Mutating a nanobody against Fe2+ transport system protein A

The site on Fe2+ transport system protein A poses a problem of mixed chemistry. Much of it is loop, with nonpolar side chains and prolines lying near long, positively charged ones. A binder has to cover the greasy parts without stranding a charge away from water or a partner. The binder here is a 120-residue nanobody, and the target comes from environmental samples and may be one domain of the protein. Every complex described is a model, and every binding outcome is a prediction drawn from those models, with nothing measured.

Target sequence: MTIPLSVTPPGAVAVVVDVDAGPGLRSRLMNMGFVAGARVRVLENGGGHLLVSVGEGPGRTVVLSRGAANKIIVEVETRPGPEKALR

Starting nanobody: QVQLQESGGGLVQPGGSLRLSCAASGSIFSRNLAGWYRQDPGKGRELVALIDSGGNTYYAGSVKGRFTISRDNAKNTVYLEMSSLKPEDTAVYYCNALVWVSPSGLDTFWGQGTQVTVSS

Predicted structure:
């Protein structure tokens, strides 16, 4: 499931697919770790800013404006429900 | 198990308006991500609009300023208000929810779709 990071549910694990921004903002986001294939997790999403973790393991915590997060496209990790997995 | 049912599609002239509705089994929209996607024949599903549990919205560039997503938590329903409709908005519109299903994690549910046709 591919969605903007700005509306990715808190607690979800996702992978960066693309940064759909102009060259300046794109470079700044990439320097913060938002590159294709990077793992991200939304820690908080309440209003004008997001708190996210970027990278493997504990990662690095980053604060993003909602506007910047709108430009980061992620693939959200999803699983079948427990009744399908358990039988 | 989450079930989603779309309604409100139909035939409309260019410049017209429609309101799509998506009713859910149970009160899922207040706690999860919901939205609308559309599909042209021969293409994949395109994101149209999303609304999260905090009321934050996202719109595809092609519909921004013309479409409005909203939700009514009391009715467990998400709406898409479409205005200034163009022939290129013709598609099957699908409701979608991204739902925490404990303990298995995050899962995706789709409605069956509703046809919107914009033609003179």
């Amino acid at each position: 499931m591919t969605i903007p990071l700005s509306v990715t549910p808190p607690g979800a694990v996702a992978v960066v697919v693309d940064v759909d921004a102009g060259p300046g903002l794109r470079s700044r986001l990439m320097n913060m770790g938002f590159v294709a294939g990077a793992r991200v997790r939304v820690l908080e999403n309440g209003g004008g800013h997001l708190l996210v973790s970027v990278g493997e393991g504990p990662g690095r915590t980053v604060v993003l404006s909602r506007g910047a997060a709108n430009k980061i496209i992620v693939e959200v990790e999803t699983r079948p429900g427990p009744e399908k997995a358990l039988r | 198990q989450v079930q989603l049912q779309e309604s409100g599609g139909g035939l409309v002239q260019p410049g017209g308006s429609l309101r799509l509705s998506c009713a859910a089994s149970g009160s899922i929209f207040s706690r999860n991500l919901a939205g609308w996607y559309r599909q042209d024949p021969g293409k994949g599903r395109e994101l149209v609009a999303l609304i999260d549990s905090g009321g934050n919205t996202y719109y595809a560039g092609s519909v921004k300023g013309r479409f409005t997503i909203s939700r009514d938590n009391a009715k467990n329903t998400v709406y898409l208000e479409m205005s200034s409709l163009k022939p290129e908005d013709t598609a099957v519109y699908y409701c979608n929810a991204l739902v925490w299903v404990s303990p298995s994690g995050l899962d995706t549910f789709w409605g069956q779709g509703t046809q919107v046709t914009v033609s003179s």

Numbering runs sequentially along each chain, not by an antibody scheme. At the start, the binder's CDR1 Leu33 and CDR2 Leu50 rest against target Ile3 and Val7. In CDR3, Leu98 meets target Met1 and Pro9, Trp100 covers Gly11 and Ala12, and Leu106 shares a backbone hydrogen bond with Arg79. All mutations are in the binder, and each mutant is made from and compared with the current lead, initially this starting design.

The mutant p.Leu33Ile/p.Ser104Asp is predicted to impair binding. Leu33 lies on target Ile3 and Val7, while Ser104 in CDR3 only grazes Arg79. Isoleucine branches closer to the backbone and might fit differently, and aspartate could in principle pair with the arginine. The model finds no reliable pose, however, so neither idea can be checked.

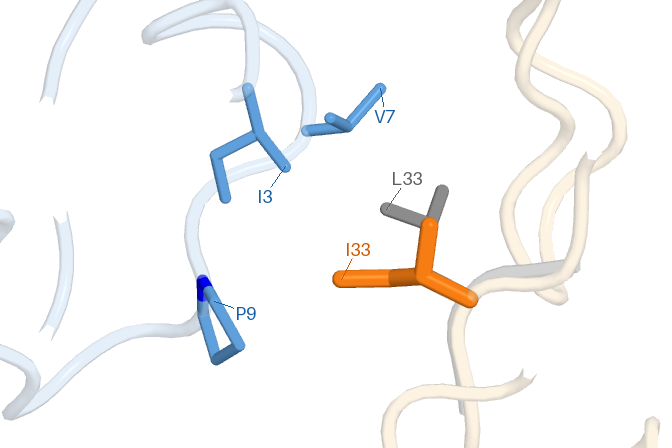
The p.Leu33Ile site beside target Ile3, Val7 and Pro9, with the old side chain gray, the new one orange and target residues blue. Throughout, dashed lines are the polar contacts of just the one model drawn; only those that persist from model to model count as bonds in the text.

With p.Ser30Arg/p.Tyr58His/p.Val99Tyr, the nanobody is far less likely to bind, by the model. Of the replaced residues, only CDR2 Tyr58 has a steady contact, with target Pro4. Ser30 in CDR1 and Val99 in CDR3 both become much larger, which could disturb their loops. No convincing pose emerges, and the loss cannot be assigned to one mutation.

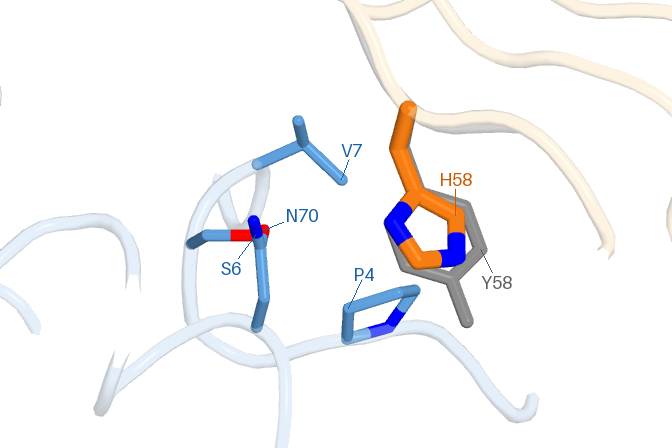
The p.Tyr58His site, with the mutant laid onto the earlier design's pose, near target Pro4, Ser6, Val7 and Asn70.

Next, p.Asp52Gln/p.Ser104Ala/p.Leu106Phe is predicted to destabilize the complex. CDR2 Gln52 reaches target Val7 and hydrogen-bonds to the Asn45 backbone, where aspartate makes only glancing contact. Ala104 leans on Arg79, Leu98 gains Val76, and Phe106 keeps the backbone bond while covering Pro9 and Ala12. The binder's Trp100, though, loses target Gly11 and Ala12. The new phenyl ring may be competing with it for the same surface.

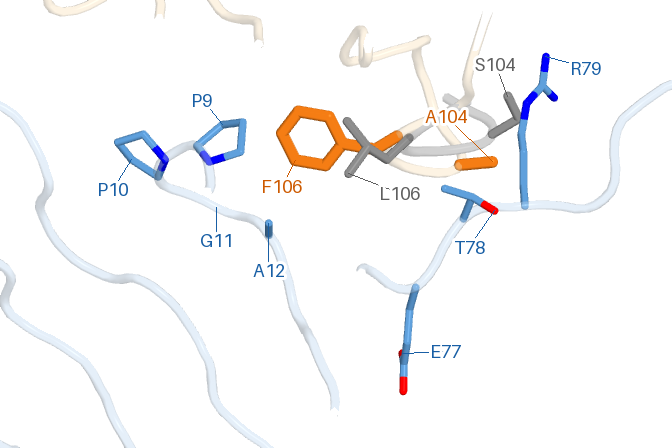
The p.Leu106Phe and p.Ser104Ala sites with target Pro9 to Ala12 and Glu77 to Arg79.

The single mutation p.Ala34Leu is predicted to impair binding severely, and no dependable pose remains. Ala34 in CDR1 has no steady target contact, so the contacts do not explain this. A larger side chain may shift the nanobody's own packing next to Leu33.

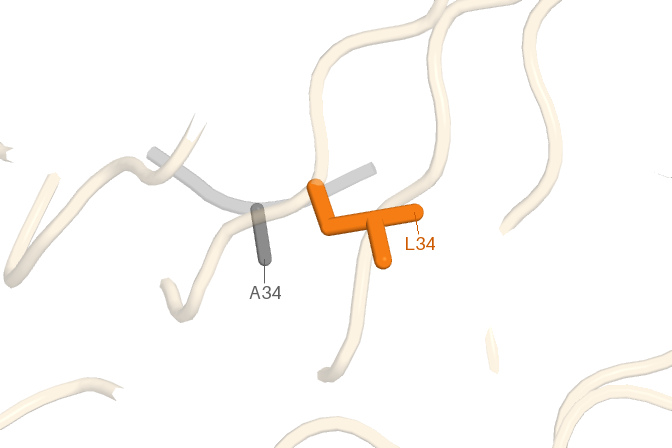
The p.Ala34Leu site, with no target residue close enough to be drawn.

By the model, p.Tyr58His/p.Gly105Glu/p.Thr108Asp is more likely to bind, and it becomes the current lead. In CDR3, Gly105 has no steady contact and Thr108 just brushes target Met1 and Thr78. Their acidic replacements form salt bridges, Glu105 with target Arg79 and Asp108 with Lys84. His58 stays on Pro4. CDR3 also gains contacts from Leu98 to Val76, Trp100 to Pro9 and Val101 to Arg79. Charge pairing is a plausible source of the gain, although the three mutations are not separated.

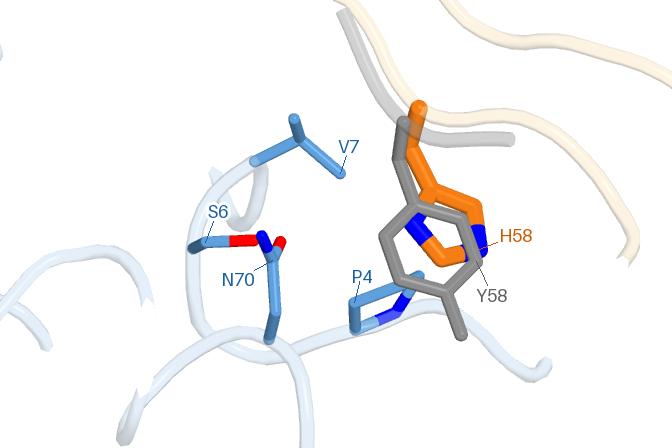
The p.Tyr58His site among target Pro4, Ser6, Val7 and Asn70.

On this new background, p.Leu106Ser is predicted to destabilize the complex greatly. Leu106 rests on target Ala12 and bonds through its backbone to Arg79, whereas the mutant has no credible pose. Serine can make the same backbone bond, so the side chain appears to matter, perhaps because its nonpolar bulk holds this stretch of CDR3 in place.

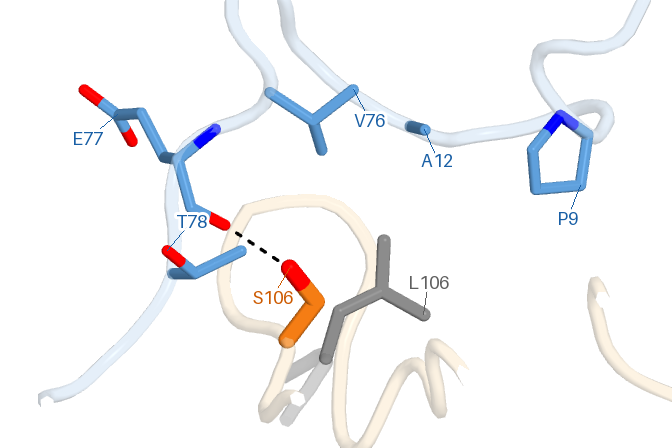
The p.Leu106Ser site near target Pro9, Ala12, Val76, Glu77 and Thr78.

The mutation p.Asn96Trp is predicted to improve binding and is carried forward. Asn96, at the base of CDR3, hardly reaches target Met1, while tryptophan lies against both Met1 and Ile3. Its broad indole ring probably shields these nonpolar residues as a small amide cannot. The binder's Leu98 gives up Met1, framework Trp110 picks it up, and Asp108 adds a backbone hydrogen bond to target Lys84. Here the gain belongs to a single mutation.

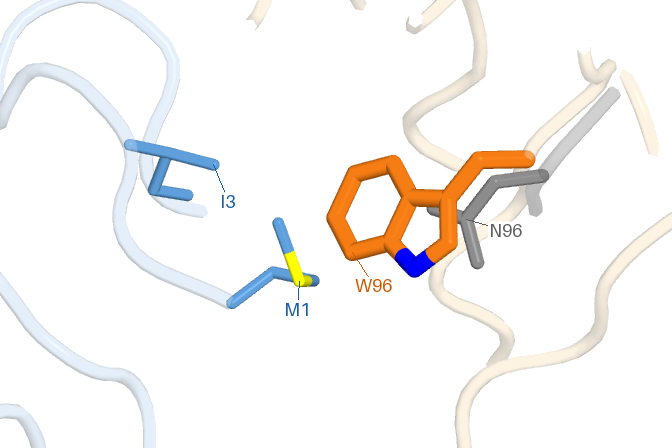
The p.Asn96Trp site with target Met1 and Ile3.

For p.Asn32Leu/p.Trp96Asn/p.Leu98Phe, the model makes binding much less likely. Asn96 loses tryptophan's hold on target Met1 and Ile3, and Phe98 trades Pro9 for Thr78 while keeping Val76. CDR1 Leu32, previously an asparagine without steady contact, joins Leu33 on Pro9, and Asp107 pairs with Arg79. Meanwhile, hydrogen bonds from His58 to target Asn70 and from Asp108 to Lys84 disappear, as does Leu106's contact with Ala12. The interface seems to rearrange at a net cost.

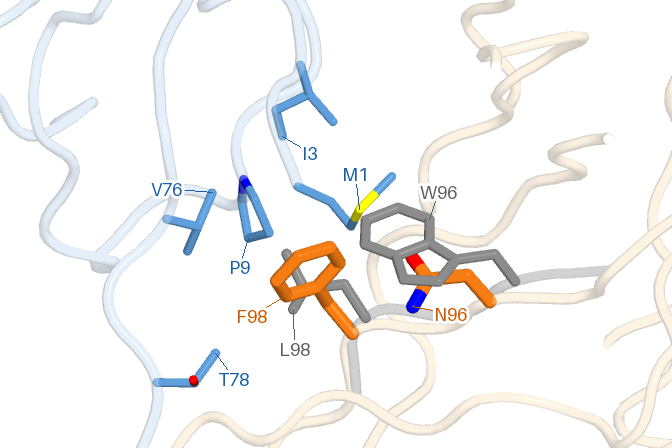
The p.Leu98Phe and p.Trp96Asn sites with target Met1, Ile3, Pro9, Val76 and Thr78.

A large loss of binding is predicted for p.Leu33Ile/p.Trp96Asn. Ile33 keeps target Val7 but exchanges Ile3 for Pro9, and Asn96 touches only Met1, so both positions let go of Ile3. Leu98 returns to Met1, and Asp108 loses its backbone bond to Lys84. Removing tryptophan undoes a known gain in the models, which leaves isoleucine's share uncertain.

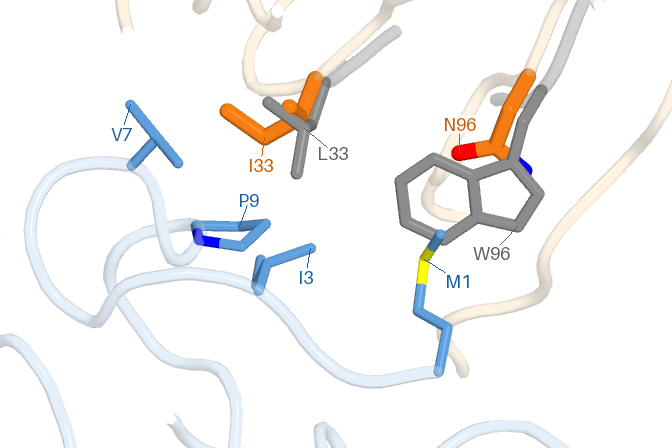
The p.Leu33Ile and p.Trp96Asn sites with target Met1, Ile3, Val7 and Pro9.

The combination p.Leu33Ile/p.Leu106Asn/p.Asp107Thr is predicted to destabilize the complex sharply. It alters the side chain on target Ile3 and Val7, makes the one on Ala12 polar, and removes the charge that Asp107 pairs with Lys84. The model cannot place this mutant with confidence. Asparagine at 106 echoes the earlier serine, but any of the three mutations could contribute.

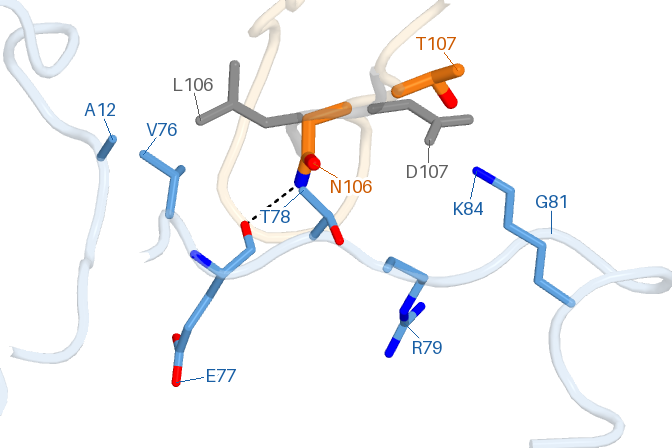
The p.Leu106Asn and p.Asp107Thr sites with target Ala12, Val76 to Arg79, Gly81 and Lys84.

The nanobody carrying p.Asn56Asp/p.Leu98Phe is far less likely to bind, by the model. CDR2 Asn56 only skims the target in the current lead, whereas aspartate forms a salt bridge with Arg66. Phe98 keeps target Pro9 and Val76 and adds Thr78. Yet His58 loses its hydrogen bond to Asn70, and Asp108 its backbone bond to Lys84. An attractive new charge pair does not ensure a better complex.

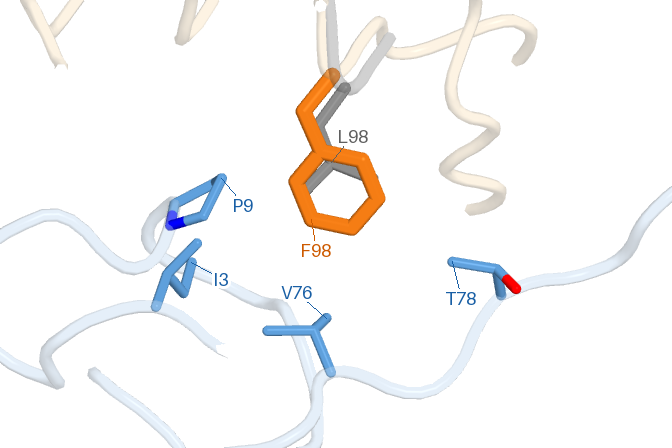
The p.Leu98Phe site with target Ile3, Pro9, Val76 and Thr78.

With p.Leu106Pro/p.Asp108Val, binding is predicted to be heavily impaired, and no trustworthy pose is found. Proline lacks a backbone NH and restricts the chain, which may be incompatible with the way Leu106 meets target Arg79 and Ala12. Valine cannot replace Asp108's salt bridge to Lys84. Both are reasonable causes, and this mutant does not distinguish them.

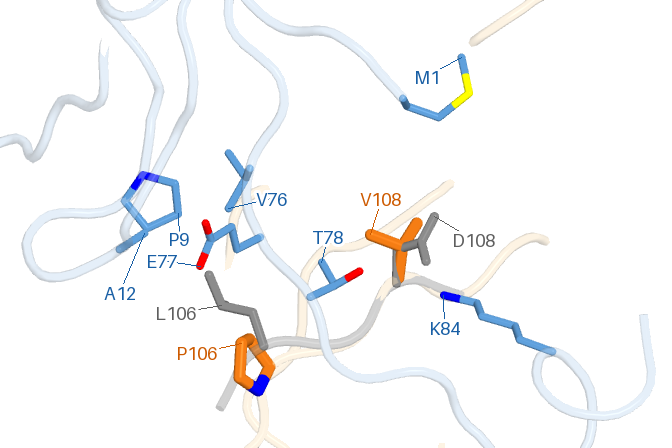
The p.Leu106Pro and p.Asp108Val sites, with the mutant laid onto the earlier design's pose, near target Pro9, Ala12, Val76 to Thr78 and Lys84.

The model predicts that p.Asp52Ile/p.Val101Glu strongly destabilizes the complex. Ile52 settles on target Val7, which aspartate only brushes. Glu101 loses valine's light touch on Arg79 and forms no salt bridge, while Glu105 stops packing against that arginine. More negative charge in an already acidic CDR3 may be unfavorable, but these modest contact changes do not explain the size of the loss.

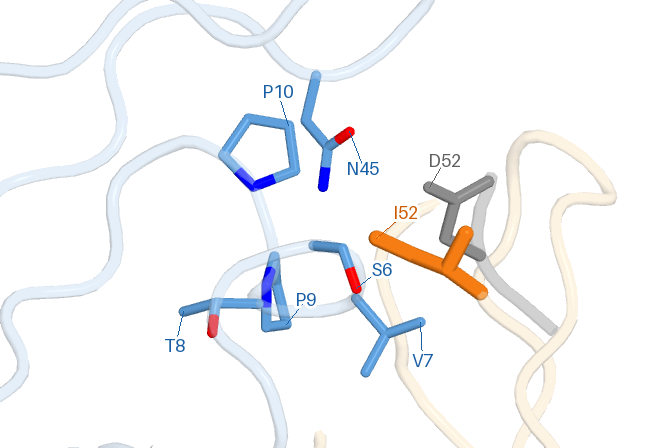
The p.Asp52Ile site with target Ser6 to Pro10 and Asn45.

Made alone, p.Leu98Phe is predicted to impair binding greatly. Phenylalanine touches target Pro9 and Val76 just as leucine does, and the losses appear elsewhere: Leu33 leaves Ile3, Leu106 leaves Ala12, and Asp107 loses its salt bridge to Lys84. The larger, rigid ring may act as a wedge. That reading fits both earlier Phe98 mutants, which also lose contacts at other positions.

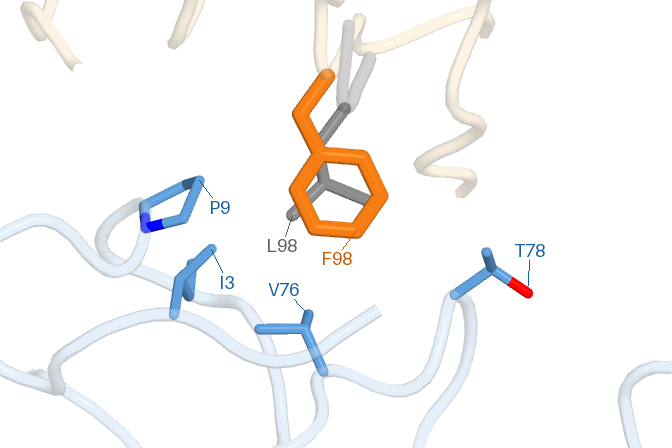
The p.Leu98Phe site among target Ile3, Pro9, Val76 and Thr78.

The mutant p.Asn56Leu/p.Val101Tyr is much less likely to bind, by the model. Asn56 lightly touches target Val7, Asn45, Gly47 and Arg66, and Val101 grazes Arg79. Both replacements add bulk at lightly engaged positions, but without a reliable pose the contacts offer no explanation.

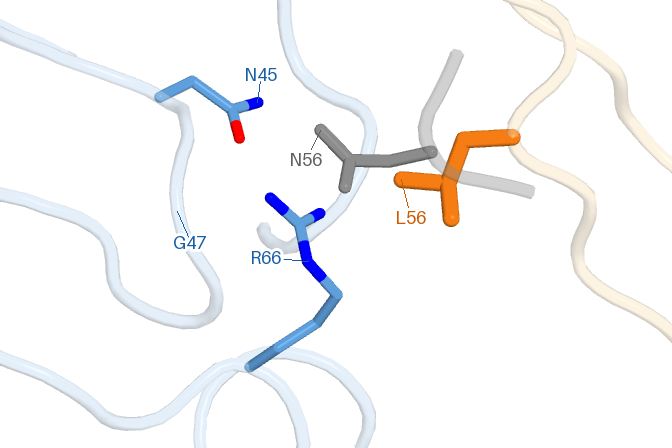
The p.Asn56Leu site near target Asn45, Gly47 and Arg66.

The pair p.Ser53Pro/p.His58Tyr is predicted to stabilize the complex and becomes the current lead. His58 lies on target Pro4 and hydrogen-bonds to Asn70, while the restored tyrosine packs against both. Position 53 has no steady target contact as either residue, although proline may stiffen CDR2. The gain could come from either mutation, and it suggests that histidine is not essential to the earlier improvement.

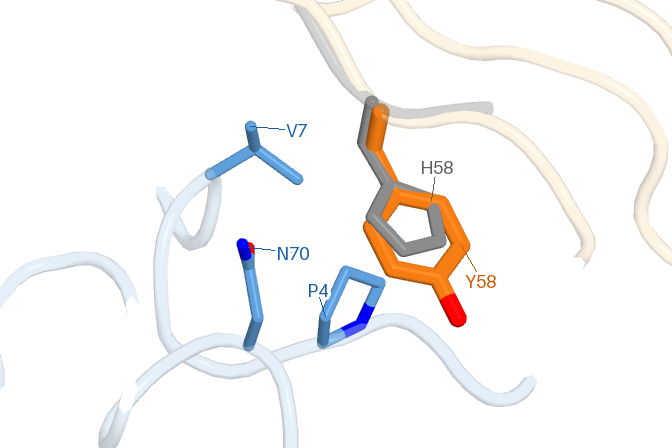
The p.His58Tyr site with target Pro4, Val7 and Asn70.

This lead is the best design overall. It carries p.Ser53Pro/p.Asn96Trp/p.Gly105Glu/p.Thr108Asp relative to the start, has a confidently modeled interface, and is predicted to be far more likely to bind.

Final nanobody: QVQLQESGGGLVQPGGSLRLSCAASGSIFSRNLAGWYRQDPGKGRELVALIDPGGNTYYAGSVKGRFTISRDNAKNTVYLEMSSLKPEDTAVYYCWALVWVSPSELDDFWGQGTQVTVSS

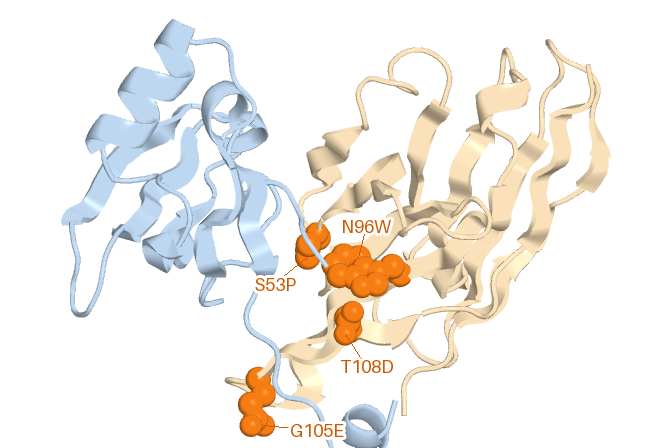
The whole final complex, with the target pale blue, the binder pale orange and side chains that differ from the start as orange spheres.

The predictions favor a binder that covers the target's nonpolar N-terminal stretch with closely fitted side chains. Trp96 on target Met1 and Ile3 has the most direct support, with framework Tyr37 and Trp110 also on Met1. Leucines at binder positions 33 and 50 cover Ile3 and Val7, and aromatic Tyr58 covers Pro4 and Asn70. In CDR3, the models favor Leu98 against target Pro9 and Val76, Trp100 over Pro9, Gly11 and Ala12, and Leu106 on Ala12 with its backbone bonded to Arg79. They also favor acidic residues placed to reach the target's positive charges, with Glu105 at Arg79 and Asp107 and Asp108 at Lys84.

The clearest things to avoid, by the model, are phenylalanine at binder position 98, serine at 106 and leucine at 34, each costly by itself. Isoleucine at 33, other replacements at 106, loss of the acids at 107 or 108, and changes at 52, 56 or 101 appear only in unfavorable combinations, so their individual costs remain uncertain. Across these predictions, added bulk or charge is most promising where it leaves the existing contacts with the target largely intact.